Biochemist: What is the starting design, and how does it sit?

The target is a cupin from an Alphaproteobacteria bacterium: MTEQEFRDLASRDGFAEPALVEWGAGLINEEHTHDFTARIYVLSGELKIVCADRTSICQVGDHDALDAGTPHTEYVGTEGVAFLAARKSG

The binder is an antibody Fv: VH: QVQLVQSGAEVRKPGASVTVSCKTSGYTFTKDYTVWVRQAPGQGLEWMGVIADDVDYPYFAQKFKGRVTLTRDTSTSTVFMELSSLRSDDTAIYYCARRTRFPGKEPGQSGIAFWGQGTLVTVSS VL: DIVMTQSPLSLPVTPGEAASISCRSSQSLLNDWVPSQVDWYLQKPGQSPQLLIYLVSNRATGVPHRFSGSGSGTEFTLKISRVEAEDVGVYYCMQRHSGLTFGQGTKVEIK

In silico complex, binder last:
């Protein structure tokens, strides 16, 4: 999937305009939930997302999605991560 | 209850290495992490690094990059910290500590709640 | 690394008085996705550190209600509404927004 395809699908599916998120190396977002459904597309670095039933390792060009209310932990790789995040309430 | 038990005190000469172990009982490694913190005599707390239960790349404080190795043995719920090229100013109490969720609490219940007893490492010529 | 600067570094108190400890970070700790990752720890004499407050304002299990935390951005505060003799020790703020770093510590003593 390309960045433009990610943006087009997010728009088609009713997500808000994707925003750039940048997290530094060594960040651990401890297990949490969101009130929104999220789709992400990694532009640089690495982001590992751990849920109860799966683990995703997203590198440049990878994407992932999490439904609202899904418990997860995020681990940022040793060089940080930059990614697009599209959010949809509910 | 969760307990962290560290290996005993160590004495080393400058230039040597030391390994401190940290065994967790009452808790199976899952989706949490272990931090290593030291405290020189009369000084404050200094973070050294962190290793997660389910991630293979630990993170280190810049001061310790290249000298600290963190490893884990999931089968024994044990984390190991090795500090190499020891200097006299590495004399300190070394703590392991774990973040773990408390049963029955939602996300956001966090912080580094469980601390080992500390391991004195003395570096002297 | 993010620097955490505590004030005051020494805090003599009379039992029953309120106490306030501040902590300032060298950069903003705001994160749109999760609460700011700032904790407070107490190290009583001869003991390992213990968690008091996590994520700015949440009391850890078993921590008395006289302890409270607040703050945002670069400024964070721990308050003790009525200091008791058992509260003596060194208090540390700690950020885990990028790596982990502790403040210098604030020694609370009974005067």
């Amino acid at each position: 999937m390309t960045e433009q395809e990610f943006r087009d699908l997010a728009s088609r599916d009713g997500f808000a305009e994707p925003a750039l998120v940048e997290w530094g190396a060594g960040l651990i977002n401890e297990e949490h939930t969101h009130d929104f459904t999220a789709r992400i597309y990694v532009l640089s670095g690495e982001l590992k997302i751990v849920c109860a039933d799966r683990t995703s390792i997203c590198q440049v060009g990878d994407h992932d999605a999490l439904d609202a209310g899904t418990p997860h932990t995020e681990y940022v790789g040793t060089e940080g991560v930059a990614f697009l995040a599209a959010r949809k309430s509910g | 209850q969760v307990q962290l038990v560290q290996s005993g005190a160590e004495v080393r000469k400058p230039g040597a290495s030391v390994t401190v172990s940290c065994k967790t009982s009452g808790y199976t490694f899952t989706k949490d992490y272990t931090v290593w913190v030291r405290q020189a005599p009369g000084q404050g707390l200094e973070w050294m690094g962190v290793i997660a239960d389910d991630v293979d790349y630990p993170y280190f404080a810049q001061k310790f990059k290249g000298r600290v190795t963190l490893t884990r043995d999931t089968s024994t719920s044990t984390v190991f910290m090795e500090l190499s090229s020891l200097r006299s100013d590495d004399t300190a109490i070394y703590y392991c500590a774990r973040r773990t969720r408390f049963p029955g609490k939602e996300p956001g219940q966090s912080g580094i709640a469980f601390w080992g007893q500390g391991t004195l490492v003395t570096v002297s010529s | 690394d993010i620097v955490m600067t505590q004030s005051p570094l020494s805090l003599p108190v009379t039992p029953g008085e309120a106490a306030s400890i501040s902590c300032r970070s060298s950069q903003s700790l705001l994160n749109d996705w999760v609460p700011s990752q700032v904790d407070w720890y107490l190290q009583k004499p001869g003991q390992s550190p213990q968690l008091l407050i996590y994520l700015v304002s949440n009391r850890a299990t078993g921590v008395p209600h006289r302890f409270s935390g607040s703050g945002s951005g670069t400024e964070f505060t721990l308050k003790i509404s009525r200091v008791e003799a058992e509260d003596v020790g060194v208090y540390y703020c700690m950020q885990r927004h990028s790596g982990l770093t502790f403040g210098q510590g604030t020694k609370v003593e009974i005067k």

Structural biologist: Numbering runs sequentially along each chain; binder residues carry VH or VL, and unlabelled ones are the target's. CDR-H2 lies against K48 and Y75, CDR-H3 meets the acidic loop at E30 and E31, and CDR-L1 reaches a hydrophobic patch around W23 and F36. All structures and outcomes here are model predictions, untested by experiment.

Biochemist: What does the first trial, VH R99Y and P107G with VL S98E, do?

Structural biologist: VH R99 forms a salt bridge with E30, VH P107 rests on E31, and VL S98 grazes A25. Predicted affinity falls, and no reliable pose emerges. Removing a positive charge and adding a negative one may suit this acidic surface poorly.

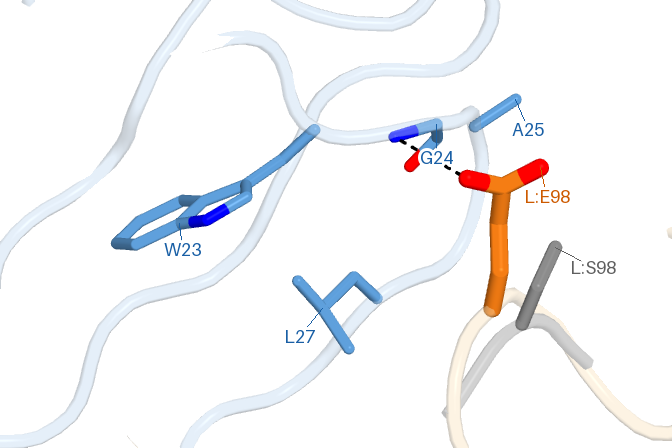
VL S98E beside target W23, G24, A25 and L27, with the old side chain gray, the new one orange and the target blue. Throughout, dashed lines are the polar contacts of just the one model drawn; the text follows the consensus of the predictions, so the two can differ.

Biochemist: What about VL W33F and L100F?

Structural biologist: VL W33 nestles among W23, H34, F36, A38, F83 and A85, while VL L100 has no lasting contact. The pair is predicted to be harmful. Its placement is uncertain, but phenylalanine may cover that patch less fully than tryptophan.

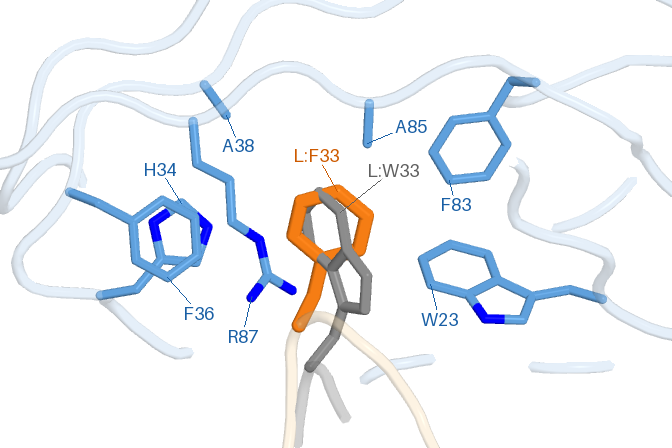
VL W33F with target W23, H34, F36, A38, F83, A85 and R87.

Biochemist: And VH K31N, R99D and P107I with VL Q37K?

Structural biologist: VH K31 touches V50 and the C51 backbone, VH R99 and P107 meet E30 and E31, and VL Q37 hydrogen-bonds to N29 and the I28 backbone. This is a poorer predicted binder, without a dependable pose. Aspartate facing E30 could be repelled.

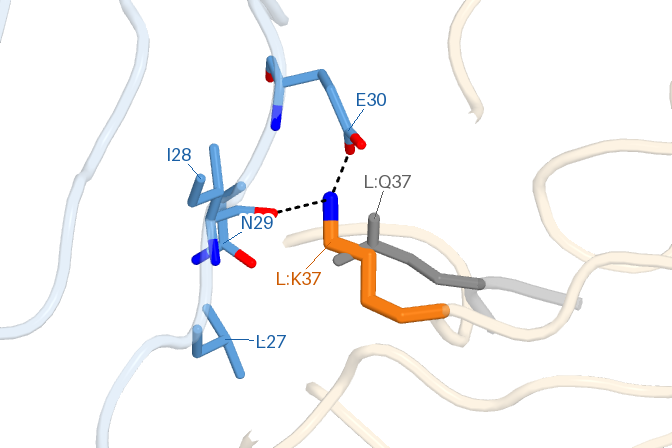
VL Q37K with target L27, I28, N29 and E30.

Biochemist: How do VH Y59F and P107L with VL V34Q and S98N fare?

Structural biologist: VH Y59 lies on G26, VH P107 on E31, and VL V34 against N29 and H32; VL S98 skims A25. The set is predicted to be deleterious. With the pose unresolved, contacts cannot explain why.

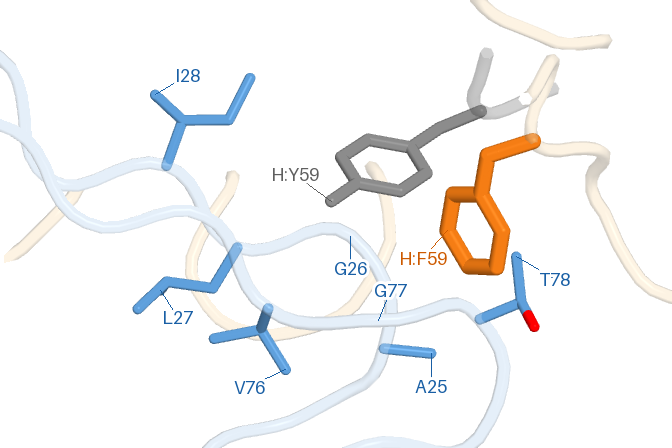
VH Y59F with target A25 to I28 and V76 to T78.

Biochemist: Next comes VH Y57F with VL N31L and Q37K.

Structural biologist: VH Y57 hydrogen-bonds to E46 and rests on G77. VL N31 brushes W23, L27 and N29, and VL Q37 bonds to I28 and N29. Predicted affinity rises sharply, making this the baseline.

VH F57 now sits against G26, I28 and Y75, while VL L31 only grazes E22 and W23. VL K37 lies along L27, keeps the N29 bond and forms a salt bridge with E30, as VH R99 loses its own. Backbone bonds appear from VH D56 to K48 and VL D32 to W23. Ring burial and the new charge pairing plausibly help, though neither is isolated.

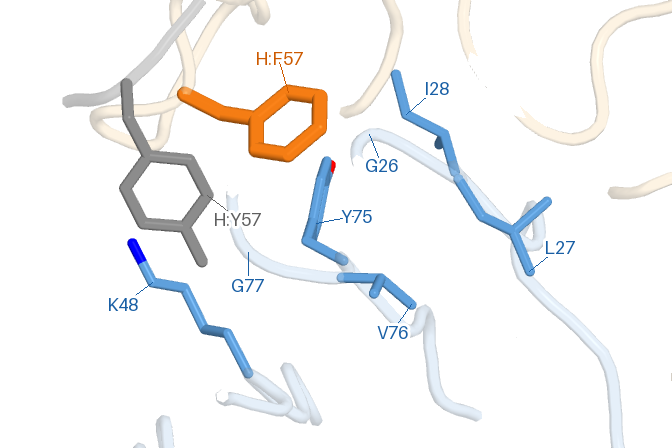
VH Y57F with target G26, L27, I28, K48, Y75, V76 and G77.

Biochemist: From there, what about VH A52I and F57V with VL W33Y and S98Y?

Structural biologist: VH A52 touches Y75 alongside VH F57. VL W33 covers F36, A85 and R87, and VL S98 meets G24 and bonds to the A25 backbone. This is expected to be a much weaker binder.

The pose shifts. VH I52 still meets Y75, but VH V57 merely brushes K48; VL Y33 lies on V21 and R87, and VL Y98 on G24 and L27. Shrinking two interface rings probably costs hydrophobic packing.

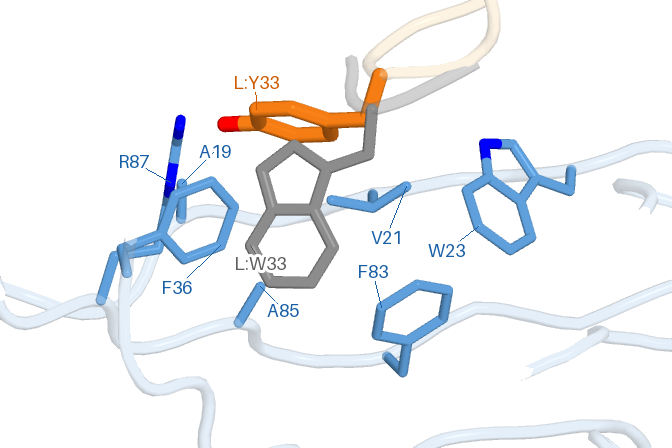
VL W33Y with target A19, V21, W23, F36, F83, A85 and R87.

Biochemist: And VH K31I with VH V55Y?

Structural biologist: In the baseline, VH K31 pairs with E31 and VH V55 leans on Y75. Predicted affinity falls steeply. VH I31 loses contact. VH Y55 reaches E46, K48, Y75 and G77, but VH F57 leaves G26 and I28, suggesting that the added bulk displaces a useful neighbour.

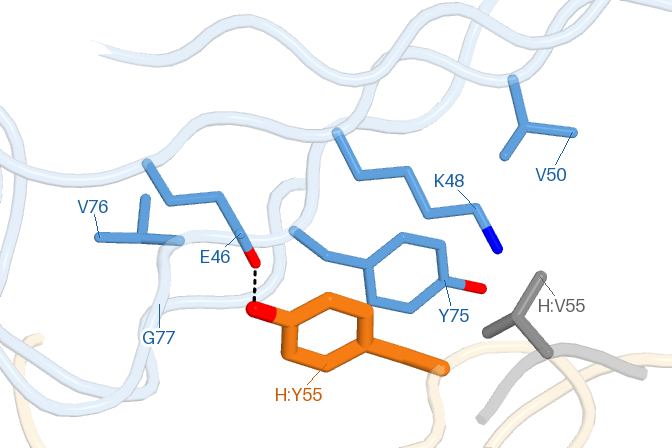
VH V55Y with target E46, K48, V50, Y75, V76 and G77.

Biochemist: What happens with VL H97T and S98T?

Structural biologist: VL H97 skims G24, A25 and L27, and VL S98 bonds to the A25 backbone. These mutations are predicted to be harmful. VL T97 remains peripheral, and VL T98 touches A25 without that bond, although VL G99 gains one. VL W33 also leaves F36. Branched side chains may fit this edge awkwardly.

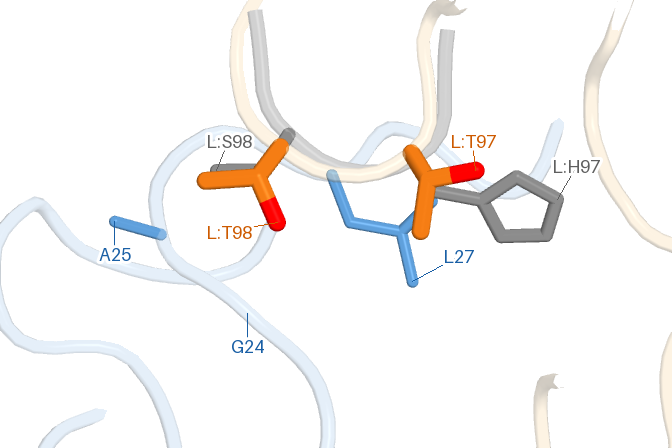
VL H97T and S98T with target G24, A25 and L27.

Biochemist: How about VH R101F and VL D32E?

Structural biologist: VH R101 has a salt bridge with E31, and the VL D32 backbone bonds to W23. The pair is predicted to be beneficial and is carried forward. VH F101 makes no stable contact, while VL E32 keeps the backbone bond and adds a salt bridge with R87. Glutamate's extra reach may outweigh the lost pairing, though either mutation could contribute.

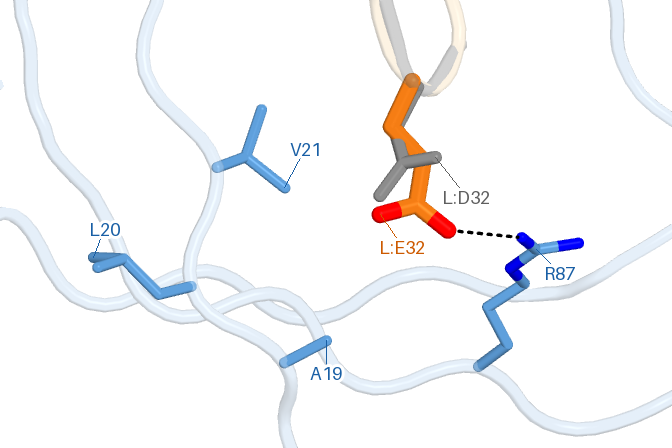
VL D32E with target A19, L20, V21 and R87.

Biochemist: What of VH Y33W and R99K with VL L31I?

Structural biologist: VH Y33 lies against I28 and hydrogen-bonds to E30, which VH R99 also touches. VL L31 grazes E22 and W23. The result is a far poorer predicted binder with no trustworthy pose. Tryptophan lacks tyrosine's hydroxyl and may crowd the E30 site.

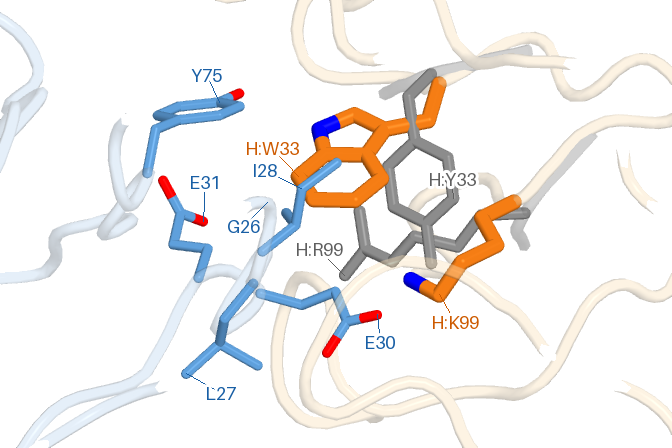
VH Y33W and R99K, laid onto the earlier design's pose, with target G26, L27, I28, E30, E31 and Y75.

Biochemist: And VH K31N with VL W33F and V34G?

Structural biologist: VH K31 now only brushes E31. VL W33 covers F36, A38, A85 and R87, and VL V34 meets W23, L27 and N29. The combination is predicted to be strongly deleterious.

VH N31 gains bonds to T73 and Y75, but VL F33 keeps to H34, F36 and R87, and VL G34 loses contact. The bonds from VL E32 to W23 and VL K37 to N29 disappear. Trimming both hydrophobic side chains probably loosens CDR-L1.

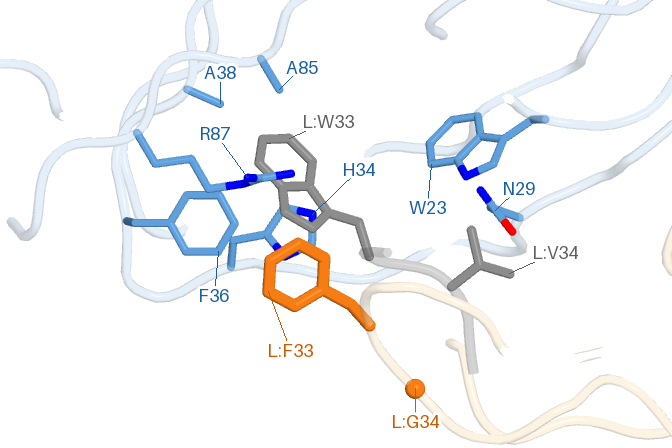
VL W33F and V34G with target W23, N29, H34, F36, A38, A85 and R87.

Biochemist: What if VL W33F comes with VL H97Y?

Structural biologist: VL W33 fills the same patch, and VL H97 skims G24, A25 and L27. Predicted affinity falls. VL Y97 gains packing on W23, G24 and L27 and a bond to the G24 backbone. VL F33 touches V21, F36 and R87 but misses A38 and A85, so reaching those small residues may matter more.

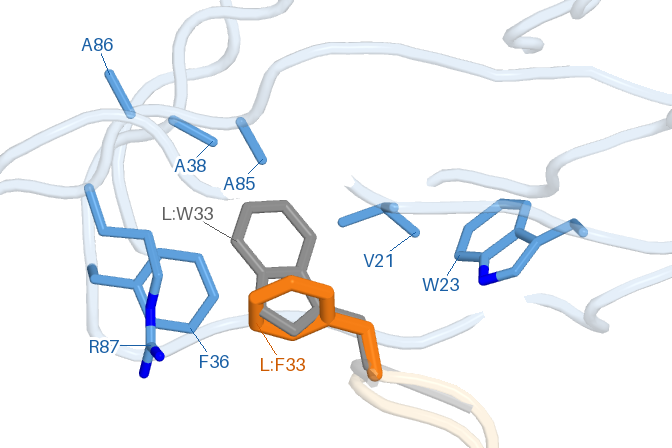
VL W33F with target V21, W23, F36, A38, A85, A86 and R87.

Biochemist: How do VH D56G and G108A turn out?

Structural biologist: Both old residues bond through their backbones, VH D56 to K48 and VH G108 to E31. A much weaker binder is expected. Both bonds vanish, and VH F57 slips off G26 and I28. Adding glycine to one loop and removing it from another may alter their shapes.

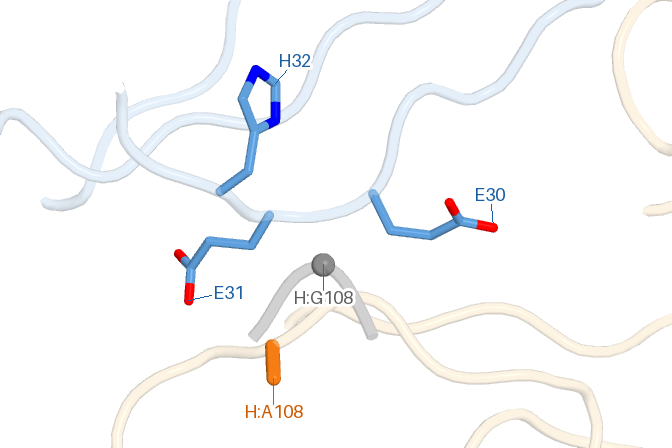
VH G108A with target E30, E31 and H32.

Biochemist: And VH Y59L with VL H97M?

Structural biologist: VH Y59 spans A25, G26 and T78, while VL H97 lightly touches G24, A25 and L27. This trial is predicted to be harmful. VL M97 stays marginal, and VH L59 retains only G26. A flat ring probably covers this shallow surface better.

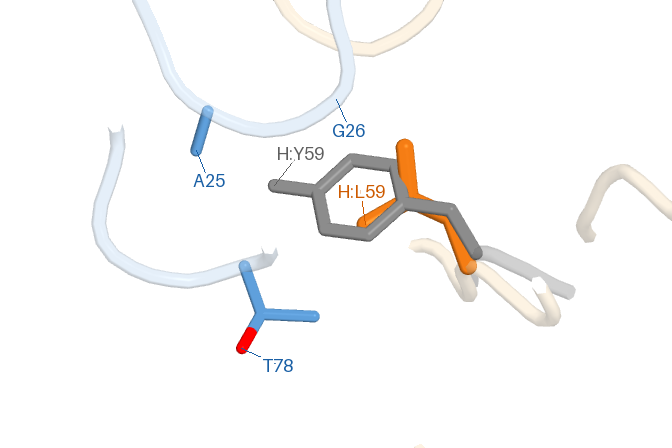
VH Y59L with target A25, G26 and T78.

Biochemist: What about VH K31N and S110Y with VL L31M and L100F?

Structural biologist: VH K31 grazes E31, VH S110 grazes E30, and VL L31 brushes E22 and W23; VL L100 has no persistent contact. The set is predicted to be helpful and becomes the baseline.

VH N31 hydrogen-bonds to T73, VL M31 settles on W23, VL F100 skims I28, and VH Y110 makes no lasting contact. Elsewhere, VH V50 meets I28, and VH Q109 bonds to N29 and the E30 backbone. Turning marginal contacts into firmer ones may explain the gain, but no mutation earns sole credit.

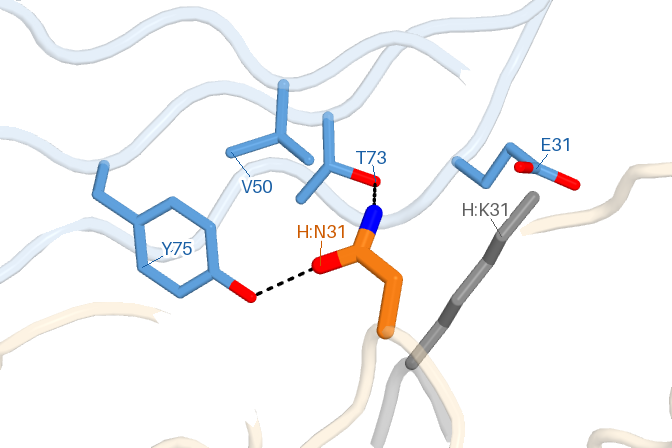
VH K31N with target E31, V50, T73 and Y75.

Biochemist: Next, VH N31A, D56S and G108N with VL G99Y?

Structural biologist: VH N31 bonds to T73 and VH D56 to K48; VH G108 skims E31, and VL G99 skims G26. This is a poorer predicted binder. VL Y99 packs and bonds at A25 and G26, and VH A31 touches E31, but VH S56 and N108 make no stable contact. VH F57 loses G26, I28 and Y75, perhaps because VH D56 helps position it.

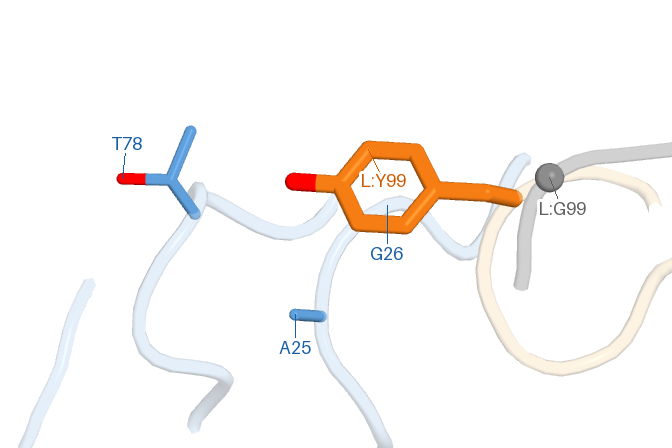
VL G99Y with target A25, G26 and T78.

Biochemist: What do VH Q109N and VL V34D do?

Structural biologist: VH Q109 bonds to N29 and E30, and VL V34 nestles against W23, L27 and N29. Predicted affinity falls sharply. Neither replacement holds contact. Asparagine is probably too short, and aspartate ill suited to a largely hydrophobic niche.

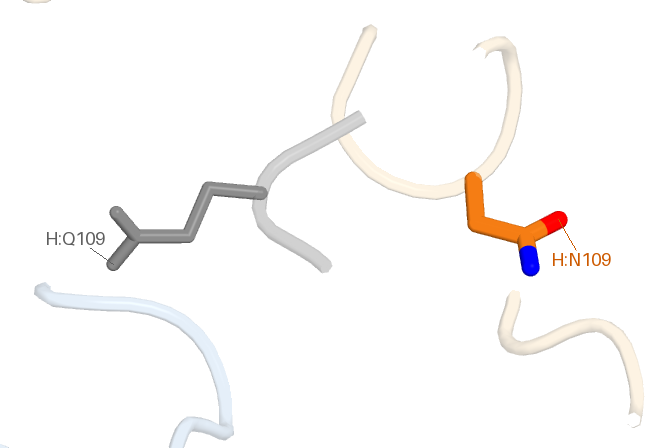
VH Q109N, with the old binder laid onto the new pose and no target residue close enough to draw.

Biochemist: And VH Y33N with VL E32F?

Structural biologist: VH Y33 holds I28 and E30, while VL E32 lies on V21 and bonds to W23 through its backbone. The pair is predicted to be highly deleterious, and no credible pose results. Losing the tyrosine ring, or the acid near R87, could be responsible.

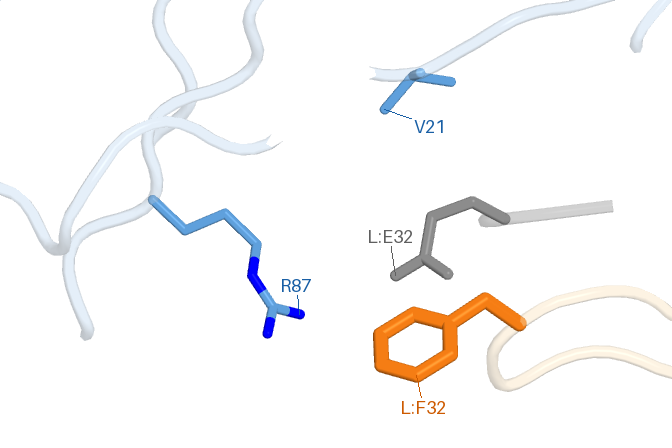
VL E32F, laid onto the earlier design's pose, with target V21 and R87.

Biochemist: Which design is best overall?

Structural biologist: The one carrying VH K31N, Y57F, R101F and S110Y with VL N31M, D32E, Q37K and L100F. It is expected to be a much stronger binder than the start, and its interface is modelled with confidence.

Its sequence is: VH: QVQLVQSGAEVRKPGASVTVSCKTSGYTFTNDYTVWVRQAPGQGLEWMGVIADDVDFPYFAQKFKGRVTLTRDTSTSTVFMELSSLRSDDTAIYYCARRTFFPGKEPGQYGIAFWGQGTLVTVSS VL: DIVMTQSPLSLPVTPGEAASISCRSSQSLLMEWVPSKVDWYLQKPGQSPQLLIYLVSNRATGVPHRFSGSGSGTEFTLKISRVEAEDVGVYYCMQRHSGFTFGQGTKVEIK

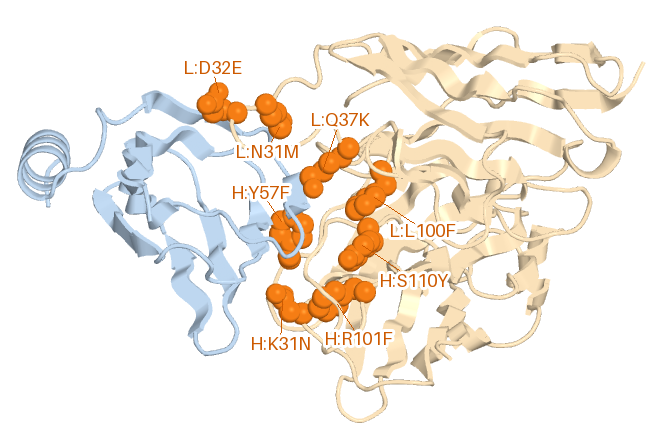
The whole final complex, with the target pale blue, the binder pale orange and side chains that differ from the start as orange spheres.

Biochemist: So what does this target want from a binder?

Structural biologist: The predictions favor aromatic rings at the main contacts: VL W33 on F36, A85 and R87, VH F57 on G26, I28 and Y75, VH Y33 on I28 and E30, and VH Y59 across A25, G26 and T78. W23 suits hydrophobic partners, VL M31 and V34. Around E30 they favor positive charge from VL K37, VL R96 and VH R99, plus the long amide of VH Q109. VH N31, VH D56, VL E32 and VL S98 supply hydrogen bonds to T73, K48, W23 and A25, respectively.

They disfavor shrinking those rings, replacing VH R99, putting glycine or a polar residue at VL 34, and changes at VH 55 or 56 that accompany displacement of VH F57. Because the mutations always come in groups, these preferences remain inferences, but new contacts at the rim repeatedly fail to make up for lost central packing.